Student: What does the starting design look like, and how does it sit on its target, a DUF2147 domain-containing protein from Novosphingobium?

Target: MSLMGAAAATYAPASYAAGQSASEQAIGRWATPTKHGIVEIAPCGASICGRLVESDSIRANPAFADGKNKNPALRSRPLKGLTILQGFTRSTDGWEGGSIYNPEDGGTYKATITIADADTLKLKGCIVWPLCKTQTWKRLR

Starting minibinder: GGGVPMTDDQKQVFAIAKKRFPNVTARQTVEAFDQAHEEIWAVAYRLFAELGDNVDTADLQRRFFDRFDELIAEM

Here is the predicted structure of the unmutated complex.
């Protein structure tokens, strides 16, 4: 009859992983700097999609419509739950090559998402380089 | 001495500007960039809102750099 030795491995397992990759950190709920907006970003096939879940207009009327859309056939659709971020490709610092729809002007802009830290997302939207604007979105916990 | 903070876009425009204006400074670039951006963004936004995919983005980019160069030359 033999018994195993009691030698314990002192190496901590790698199972307490480092934080998520920058691209994975895009997933979640984000507060926008204008109109008290909340965007929920979730996996969407091999990409991500972002849905507008709250804003001043939505709080005032949950059925508030996409009235500034350039396509008259889409103007009656509600803003609540509308996909406004889509078409992204994963990058080292987040997501690139996608688009953001802005219901305040009906425009769709080329978009890049950069994760600055666990609670901070930079959303860069462009008409054409260098005619771009960047917003800072803060994670909601 | 004293570096002027620049965005990534301002840094890229600074590199381009030095080819046309070898003595341009970072401060001049930031000032001209911000002024040209403010002016041309207003034009671009109105055209983009009206025309969407039909806007001539190459022309808008050209207008930005023409205005930027004009501002640098006046300094």
């Amino acid at each position: 009859m033999s018994l195993m030795g009691a030698a314990a491995a002192t190496y901590a397992p790698a199972s307490y992983a480092a934080g998520q990759s920058a691209s994975e950190q895009a997933i979640g709920r984000w507060a926008t700097p204008t109109k008290h907006g909340i965007v929920e970003i979730a996996p969407c096939g091999a990409s991500i999609c972002g849905r507008l879940v709250e804003s001043d207009s939505i709080r005032a009327n949950p059925a508030f419509a996409d009235g500034k859309n350039k396509n008259p056939a889409l103007r009656s659709r509600p803003l609540k739950g509308l996909t406004i971020l889509q078409g992204f490709t994963r990058s080292t610092d987040g997501w690139e090559g996608g688009s953001i729809y802005n219901p305040e002007d009906g425009g769709t802009y080329k978009a890049t998402i950069t994760i600055a830290d666990a609670d901070t997302l930079k959303l860069k939207g462009c008409i054409v380089w260098p005619l771009c604007k960047t917003q800072t979105w803060k994670r909601l916990r | 001495g004293g570096g002027v903070p620049m965005t990534d876009d301002q840094k890229q425009v600074f590199a381009i500007a030095k080819k046309r204006f070898p003595n341009v400074t970072a401060r001049q670039t930031v000032e001209a960039f911000d002024q040209a951006h403010e002016e041309i963004w207003a034009v671009a936004y109105r055209l983009f809102a009206e025309l969407g995919d039909n806007v001539d983005t190459a022309d808008l980019q050209r207008r930005f750099f023409d205005r930027f160069d004009e501002l640098i030359a006046e300094m």

Tutor: Three binder helices gather around a largely nonpolar stretch of the target, Ile127 to Cys132, where a loop carries Trp129 and Pro130. Helices 1 and 3 flank that loop, and the binder's Asp9 forms a salt bridge with the target's Lys124. Helix 2 runs past the target's Leu131 and Ile127 toward Tyr109 and Asp105. All structures and outcomes here are computed, not measured.

Student: With that as the baseline, what does mutating the binder's phenylalanine 64 to arginine do?

Tutor: Predicted affinity decreases sharply. Phe64, on helix 3, rests against the target's Pro130, and arginine touches both Pro130 and Leu131. Neither can compensate a charge, so the likely cost is a charged group where a nonpolar ring fits.

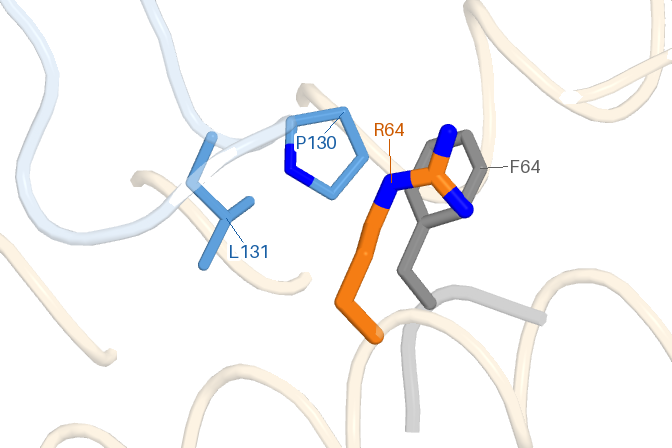
Phenylalanine 64 to arginine near Pro130 and Leu131, with the old side chain gray, the new one orange and target residues blue. Only one of the repeated predictions is pictured each time, with dashes for its possible hydrogen bonds; the text counts only contacts that most of the models share.

Student: What about aspartate 9 to leucine with histidine 37 to tyrosine?

Tutor: This variant is expected to reduce affinity. On helix 1, Asp9 pairs with the target's Lys124 and hydrogen-bonds to Trp129; leucine gives up both and lies against Pro130 and Cys132. On helix 2, tyrosine preserves the histidine's hydrogen bond to the target's Cys132 backbone. That points toward position 9, though the mutations are not separated.

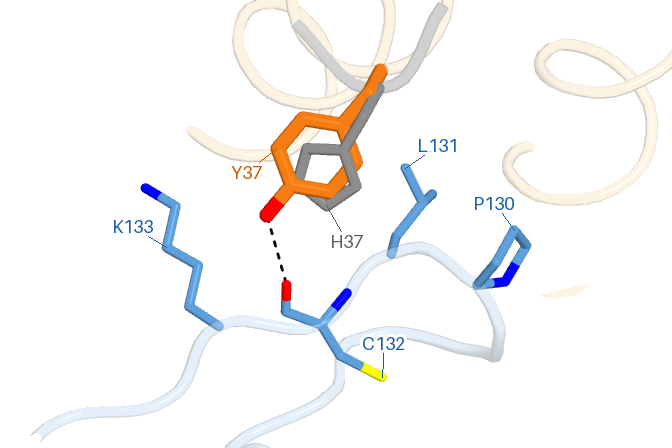
Histidine 37 to tyrosine beside the target's Pro130, Leu131, Cys132 and Lys133.

Student: And alanine 49 to aspartate with arginine 63 to glutamine?

Tutor: Predicted affinity is essentially unchanged. Position 49 only grazes the target's Lys70 either way, and position 63 stays clear of the target. Placing an acid near a lysine does not guarantee a salt bridge.

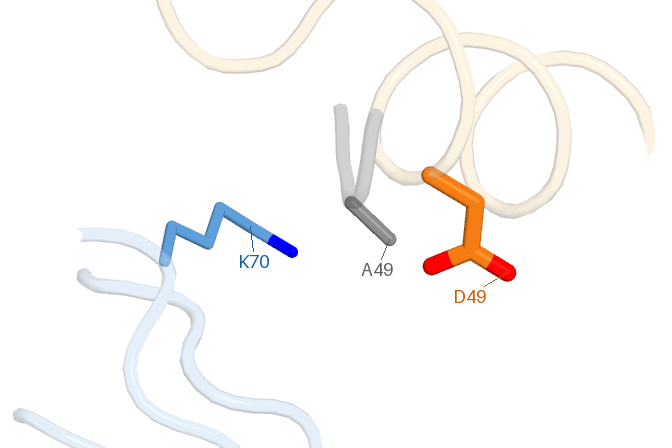
Alanine 49 to aspartate near the target's Lys70.

Student: How does aspartate 9 to histidine fare alone?

Tutor: Predicted affinity decreases. Histidine lies against the target's Trp129, Pro130 and Cys132 but has no negative charge to offer Lys124. The binder's Gln12 gains a hydrogen bond to Trp129, which apparently cannot make up for the aspartate's lost polar bonds.

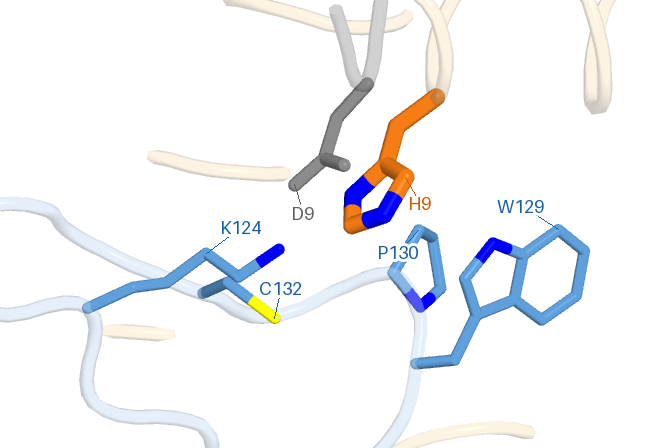
Aspartate 9 to histidine among the target's Lys124, Trp129, Pro130 and Cys132.

Student: What happens with isoleucine 16 to phenylalanine?

Tutor: Little change in affinity is expected. Ile16, on helix 1, leans on the target's Trp129, while phenylalanine finds no lasting contact. That part of the packing around Trp129 seems dispensable.

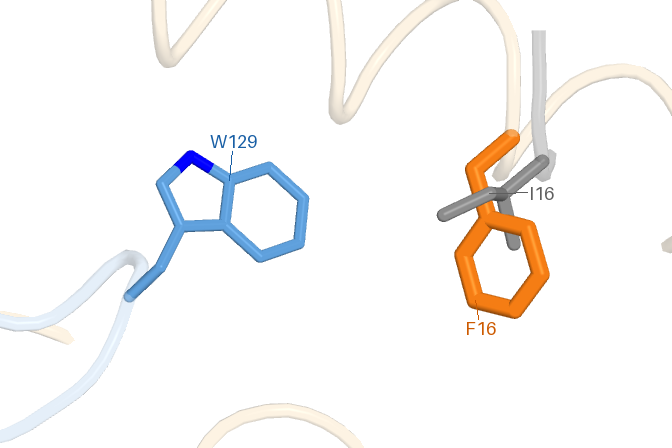
Isoleucine 16 to phenylalanine near the target's Trp129.

Student: And tryptophan 41 to isoleucine?

Tutor: Predicted affinity holds about level. Trp41, on helix 2, spans the target's Ile127, Leu131, Cys132 and Lys133, and isoleucine keeps only Leu131. However, the binder's Tyr45 now meets the target's Tyr109 and Ile127 and hydrogen-bonds to the Gly125 backbone, which may offset the loss.

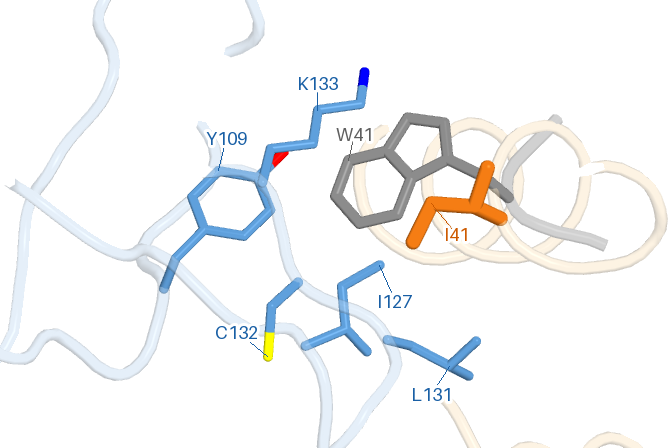
Tryptophan 41 to isoleucine with the target's Tyr109, Ile127, Leu131, Cys132 and Lys133.

Student: What does alanine 44 to proline do?

Tutor: It leaves predicted affinity much as it is. Ala44, on helix 2, scarcely reaches the target's Ile127 and Leu131. Proline meets Ile127, but the binder's Phe48 loses that same contact. Proline usually strains a helix, though no net penalty shows here.

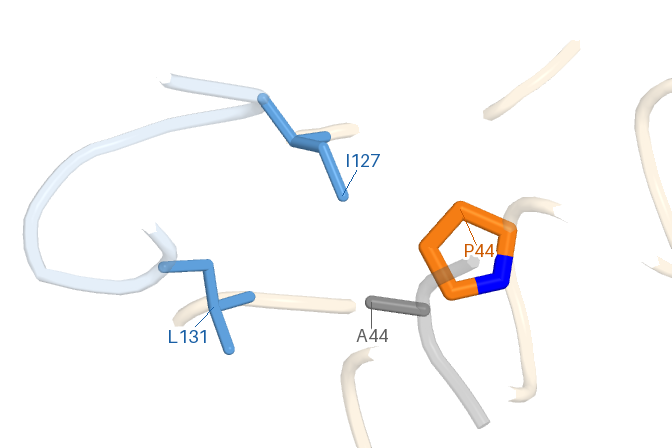
Alanine 44 to proline near the target's Ile127 and Leu131.

Student: How about aspartate 9 to serine with histidine 37 to methionine?

Tutor: This variant is expected to reduce affinity greatly. Serine is short and uncharged, and only brushes the target's Lys124, Trp129 and Pro130. Methionine stays against the target's Leu131 but drops the hydrogen bond to the Cys132 backbone. Losing polar anchors on both helices may explain the size of the fall, though neither mutation's share is known.

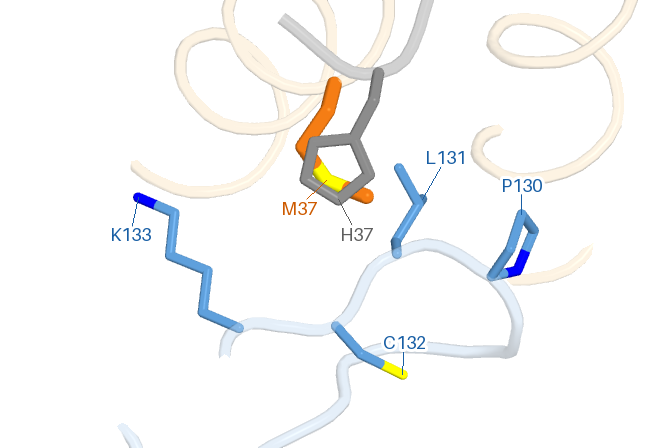
Histidine 37 to methionine beside the target's Pro130, Leu131, Cys132 and Lys133.

Student: And isoleucine 40 to phenylalanine with tyrosine 45 to arginine?

Tutor: Predicted affinity hardly moves. Position 40, on helix 2, contacts the target's Leu131 either way. Arginine replaces the tyrosine's hydrogen bond to the target's Asp105 with a salt bridge, hydrogen-bonds to Tyr109 and touches Ile127. The contacts look richer and do not explain the lack of gain.

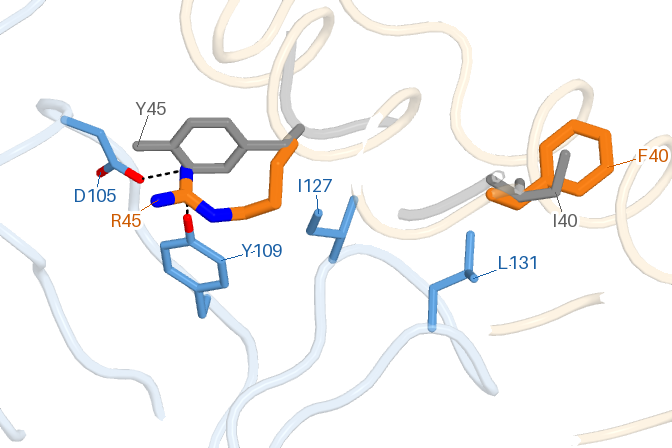
Tyrosine 45 to arginine and isoleucine 40 to phenylalanine, with the target's Asp105, Tyr109, Ile127 and Leu131.

Student: What about aspartate 9 to leucine with phenylalanine 33 to methionine?

Tutor: Predicted affinity decreases. Leucine settles on the target's Trp129 and Pro130 without the bridge to Lys124, and methionine, on helix 2, loses the phenylalanine's contact with Pro130. Either could contribute, but the result fits the other replacements of Asp9.

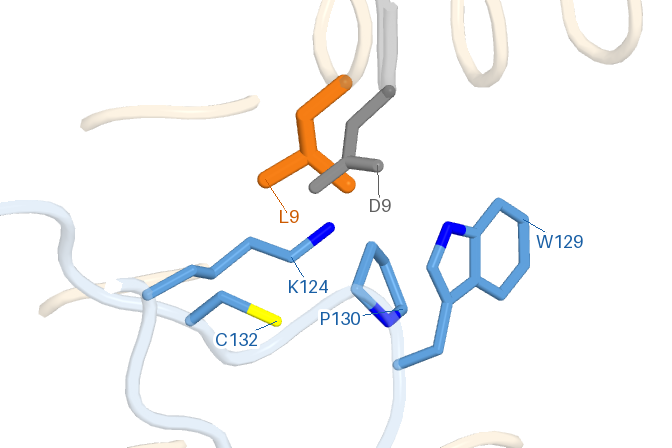
Aspartate 9 to leucine among the target's Lys124, Trp129, Pro130 and Cys132.

Student: And aspartate 9 to tryptophan with phenylalanine 48 to tyrosine?

Tutor: The pair is expected to reduce affinity. Tryptophan lies against the target's Lys124, Cys132 and Lys133 but forms no salt bridge. Phe48, on helix 2, covers the target's Gly107, Thr108, Tyr109 and Ile127, whereas tyrosine retains only Ile127. Both losses are plausible causes.

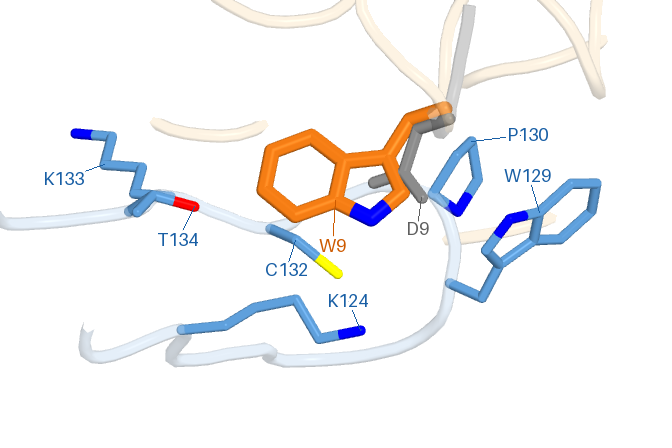
Aspartate 9 to tryptophan with the target's Lys124, Trp129, Pro130, Cys132, Lys133 and Thr134.

Student: What does tyrosine 45 to phenylalanine do?

Tutor: No real change in affinity is predicted. Removing the hydroxyl ends the hydrogen bond to the target's Asp105, while the ring stays against that residue. The bond seems to add little, perhaps because water serves the aspartate equally well.

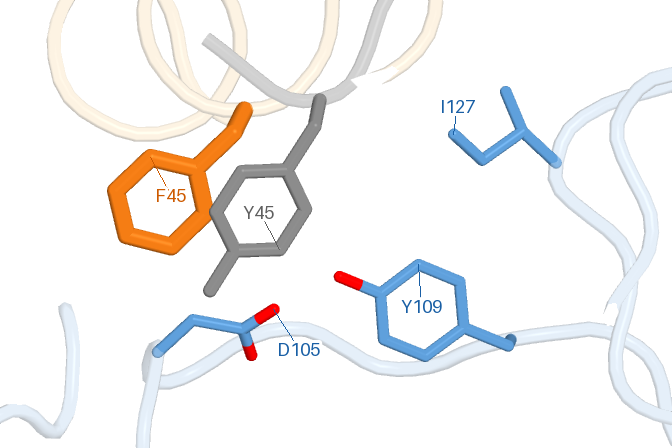
Tyrosine 45 to phenylalanine near the target's Asp105, Tyr109 and Ile127.

Student: How about isoleucine 40 to leucine with phenylalanine 48 to leucine?

Tutor: Predicted affinity increases, and this variant becomes the baseline. Leu40 keeps the contact with the target's Leu131. Leu48 gives up the target's Gly107 and Thr108 but holds Tyr109 and Ile127, and the binder's Ala44 now reaches Ile127. Helix 2 may seat more snugly, though neither mutation can be credited alone.

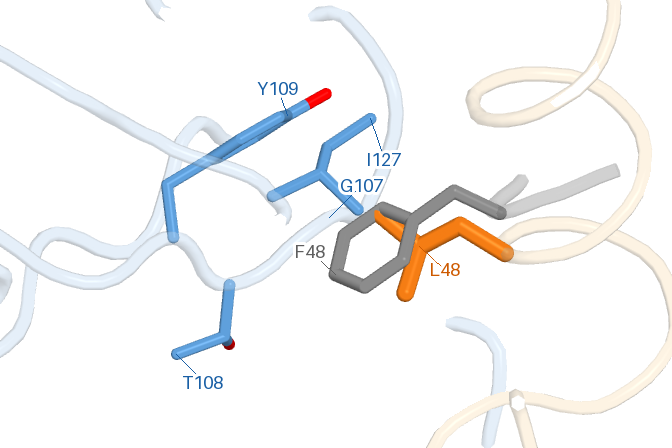
Phenylalanine 48 to leucine beside the target's Gly107, Thr108, Tyr109 and Ile127.

Student: From there, what about phenylalanine 65 to arginine?

Tutor: Predicted affinity stays about the same. Phe65, on helix 3, touches the target's Trp129 and Pro130, while arginine makes no stable contact. Unlike at position 64, the charge can presumably escape into solvent.

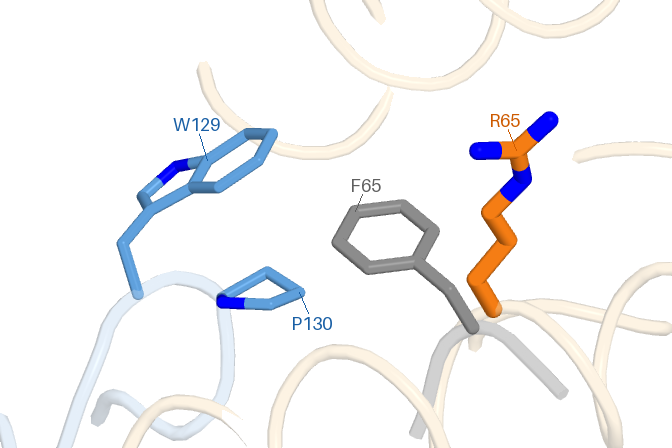
Phenylalanine 65 to arginine near the target's Trp129 and Pro130.

Student: And glutamate 31 to isoleucine with tryptophan 41 to tyrosine?

Tutor: These are expected to have little effect on affinity. Position 31 remains away from the target. Tyrosine covers the target's Ile127, Leu131, Cys132 and Lys133 as tryptophan does, missing only Tyr109, which tryptophan reaches in this baseline. As isoleucine also suggests, position 41 tolerates smaller side chains.

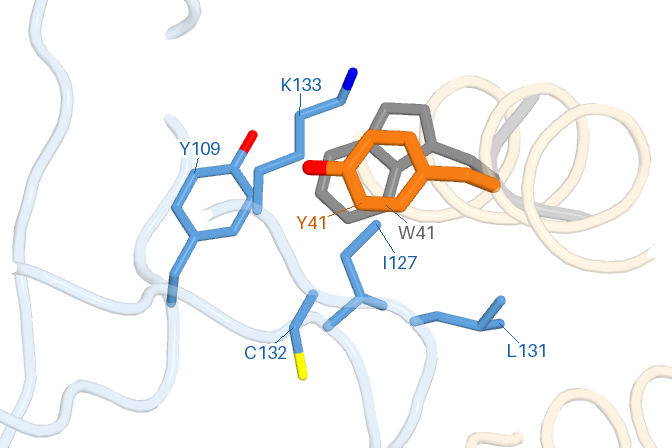
Tryptophan 41 to tyrosine with the target's Tyr109, Ile127, Leu131, Cys132 and Lys133.

Student: What happens with alanine 44 to tyrosine?

Tutor: It is expected to enhance affinity and joins the baseline. Alanine touches only the target's Ile127, while tyrosine lies against both Ile127 and Tyr109 and hydrogen-bonds to the latter. The binder's Leu48 shifts from those residues to the target's Lys70, Asp105 and Gly107. The ring probably fills space that alanine, and proline earlier, are too small to occupy.

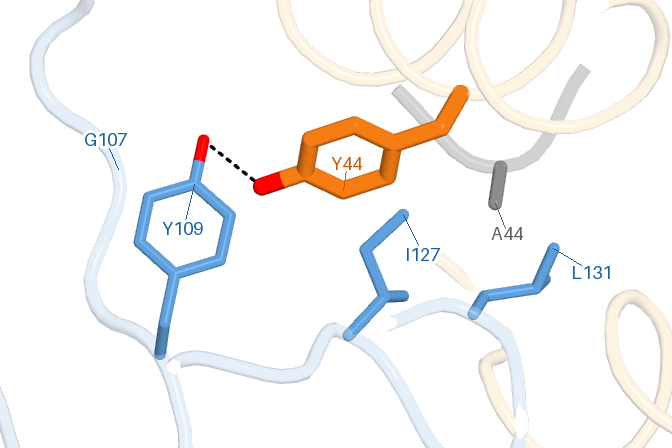
Alanine 44 to tyrosine among the target's Gly107, Tyr109, Ile127 and Leu131.

Student: And leucine 60 to isoleucine?

Tutor: Predicted affinity is largely unaffected. Either side chain on helix 3 only skims the target's Ile127 and Leu131. The binder's Tyr44 loses its hydrogen bond to the target's Tyr109, hinting that its packing matters more than that bond.

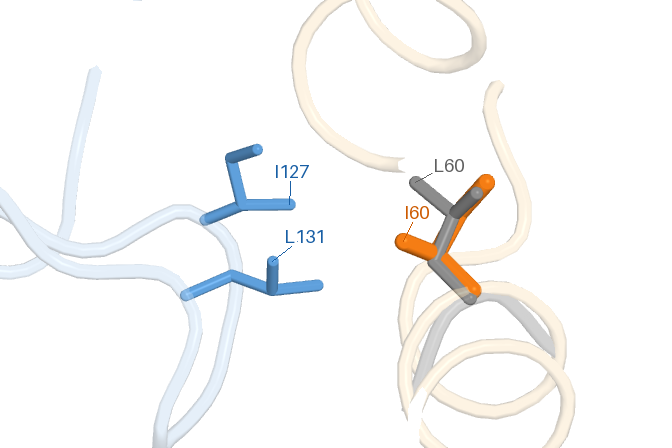
Leucine 60 to isoleucine near the target's Ile127 and Leu131.

Student: What does phenylalanine 65 to arginine do on this baseline?

Tutor: Again, predicted affinity barely changes. The contacts with the target's Trp129 and Pro130 disappear as before, supporting the idea that this ring is peripheral.

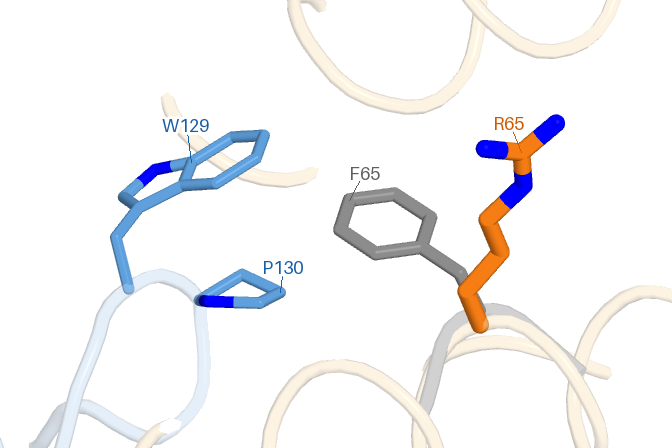
Phenylalanine 65 to arginine beside the target's Trp129 and Pro130.

Student: And glutamine 12 to glutamate?

Tutor: Affinity is expected to stay similar. Both side chains, alike in shape, rest on the target's Trp129 from helix 1, and the added charge finds no partner.

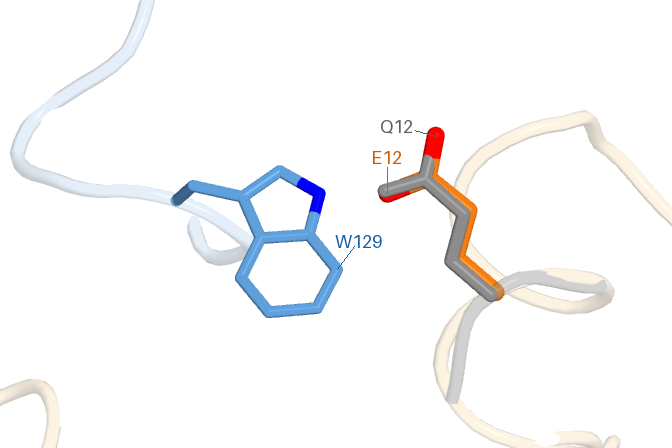
Glutamine 12 to glutamate next to the target's Trp129.

Student: Which design comes out best overall?

Tutor: The one carrying isoleucine 40 to leucine, alanine 44 to tyrosine and phenylalanine 48 to leucine, all on helix 2. Its predicted affinity is far higher than the starting design's, and its interface is modelled with confidence.

Final minibinder: GGGVPMTDDQKQVFAIAKKRFPNVTARQTVEAFDQAHEELWAVYYRLLAELGDNVDTADLQRRFFDRFDELIAEM

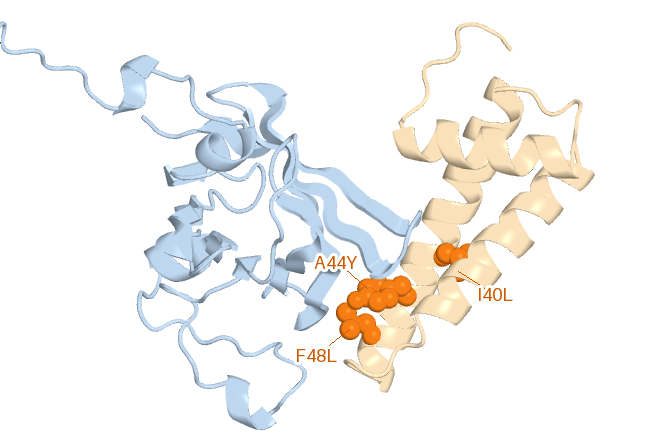
The whole final complex, with the target pale blue, the binder pale orange and side chains that differ from the start as orange spheres.

Student: So what does this target want from a binder?

Tutor: The predictions favor a nonpolar cradle with specific polar anchors. On the binder, that means Phe64 against the target's Pro130 and Leu131, a large aromatic such as tyrosine at 44 over Tyr109 and Ile127, and leucines at 40 and 48, supported only as a pair. They also favor Asp9 facing the target's Lys124 and Trp129, since every variant replacing it lowers predicted affinity. Less certainly, position 37 should keep its hydrogen bond to the target's Cys132 backbone.

Binder positions 12, 16, 41, 45 and 65 accept the substitutions tried, despite touching the target. The things to avoid are trading the acid at position 9 for extra packing and putting a charge at position 64, against the target's nonpolar surface.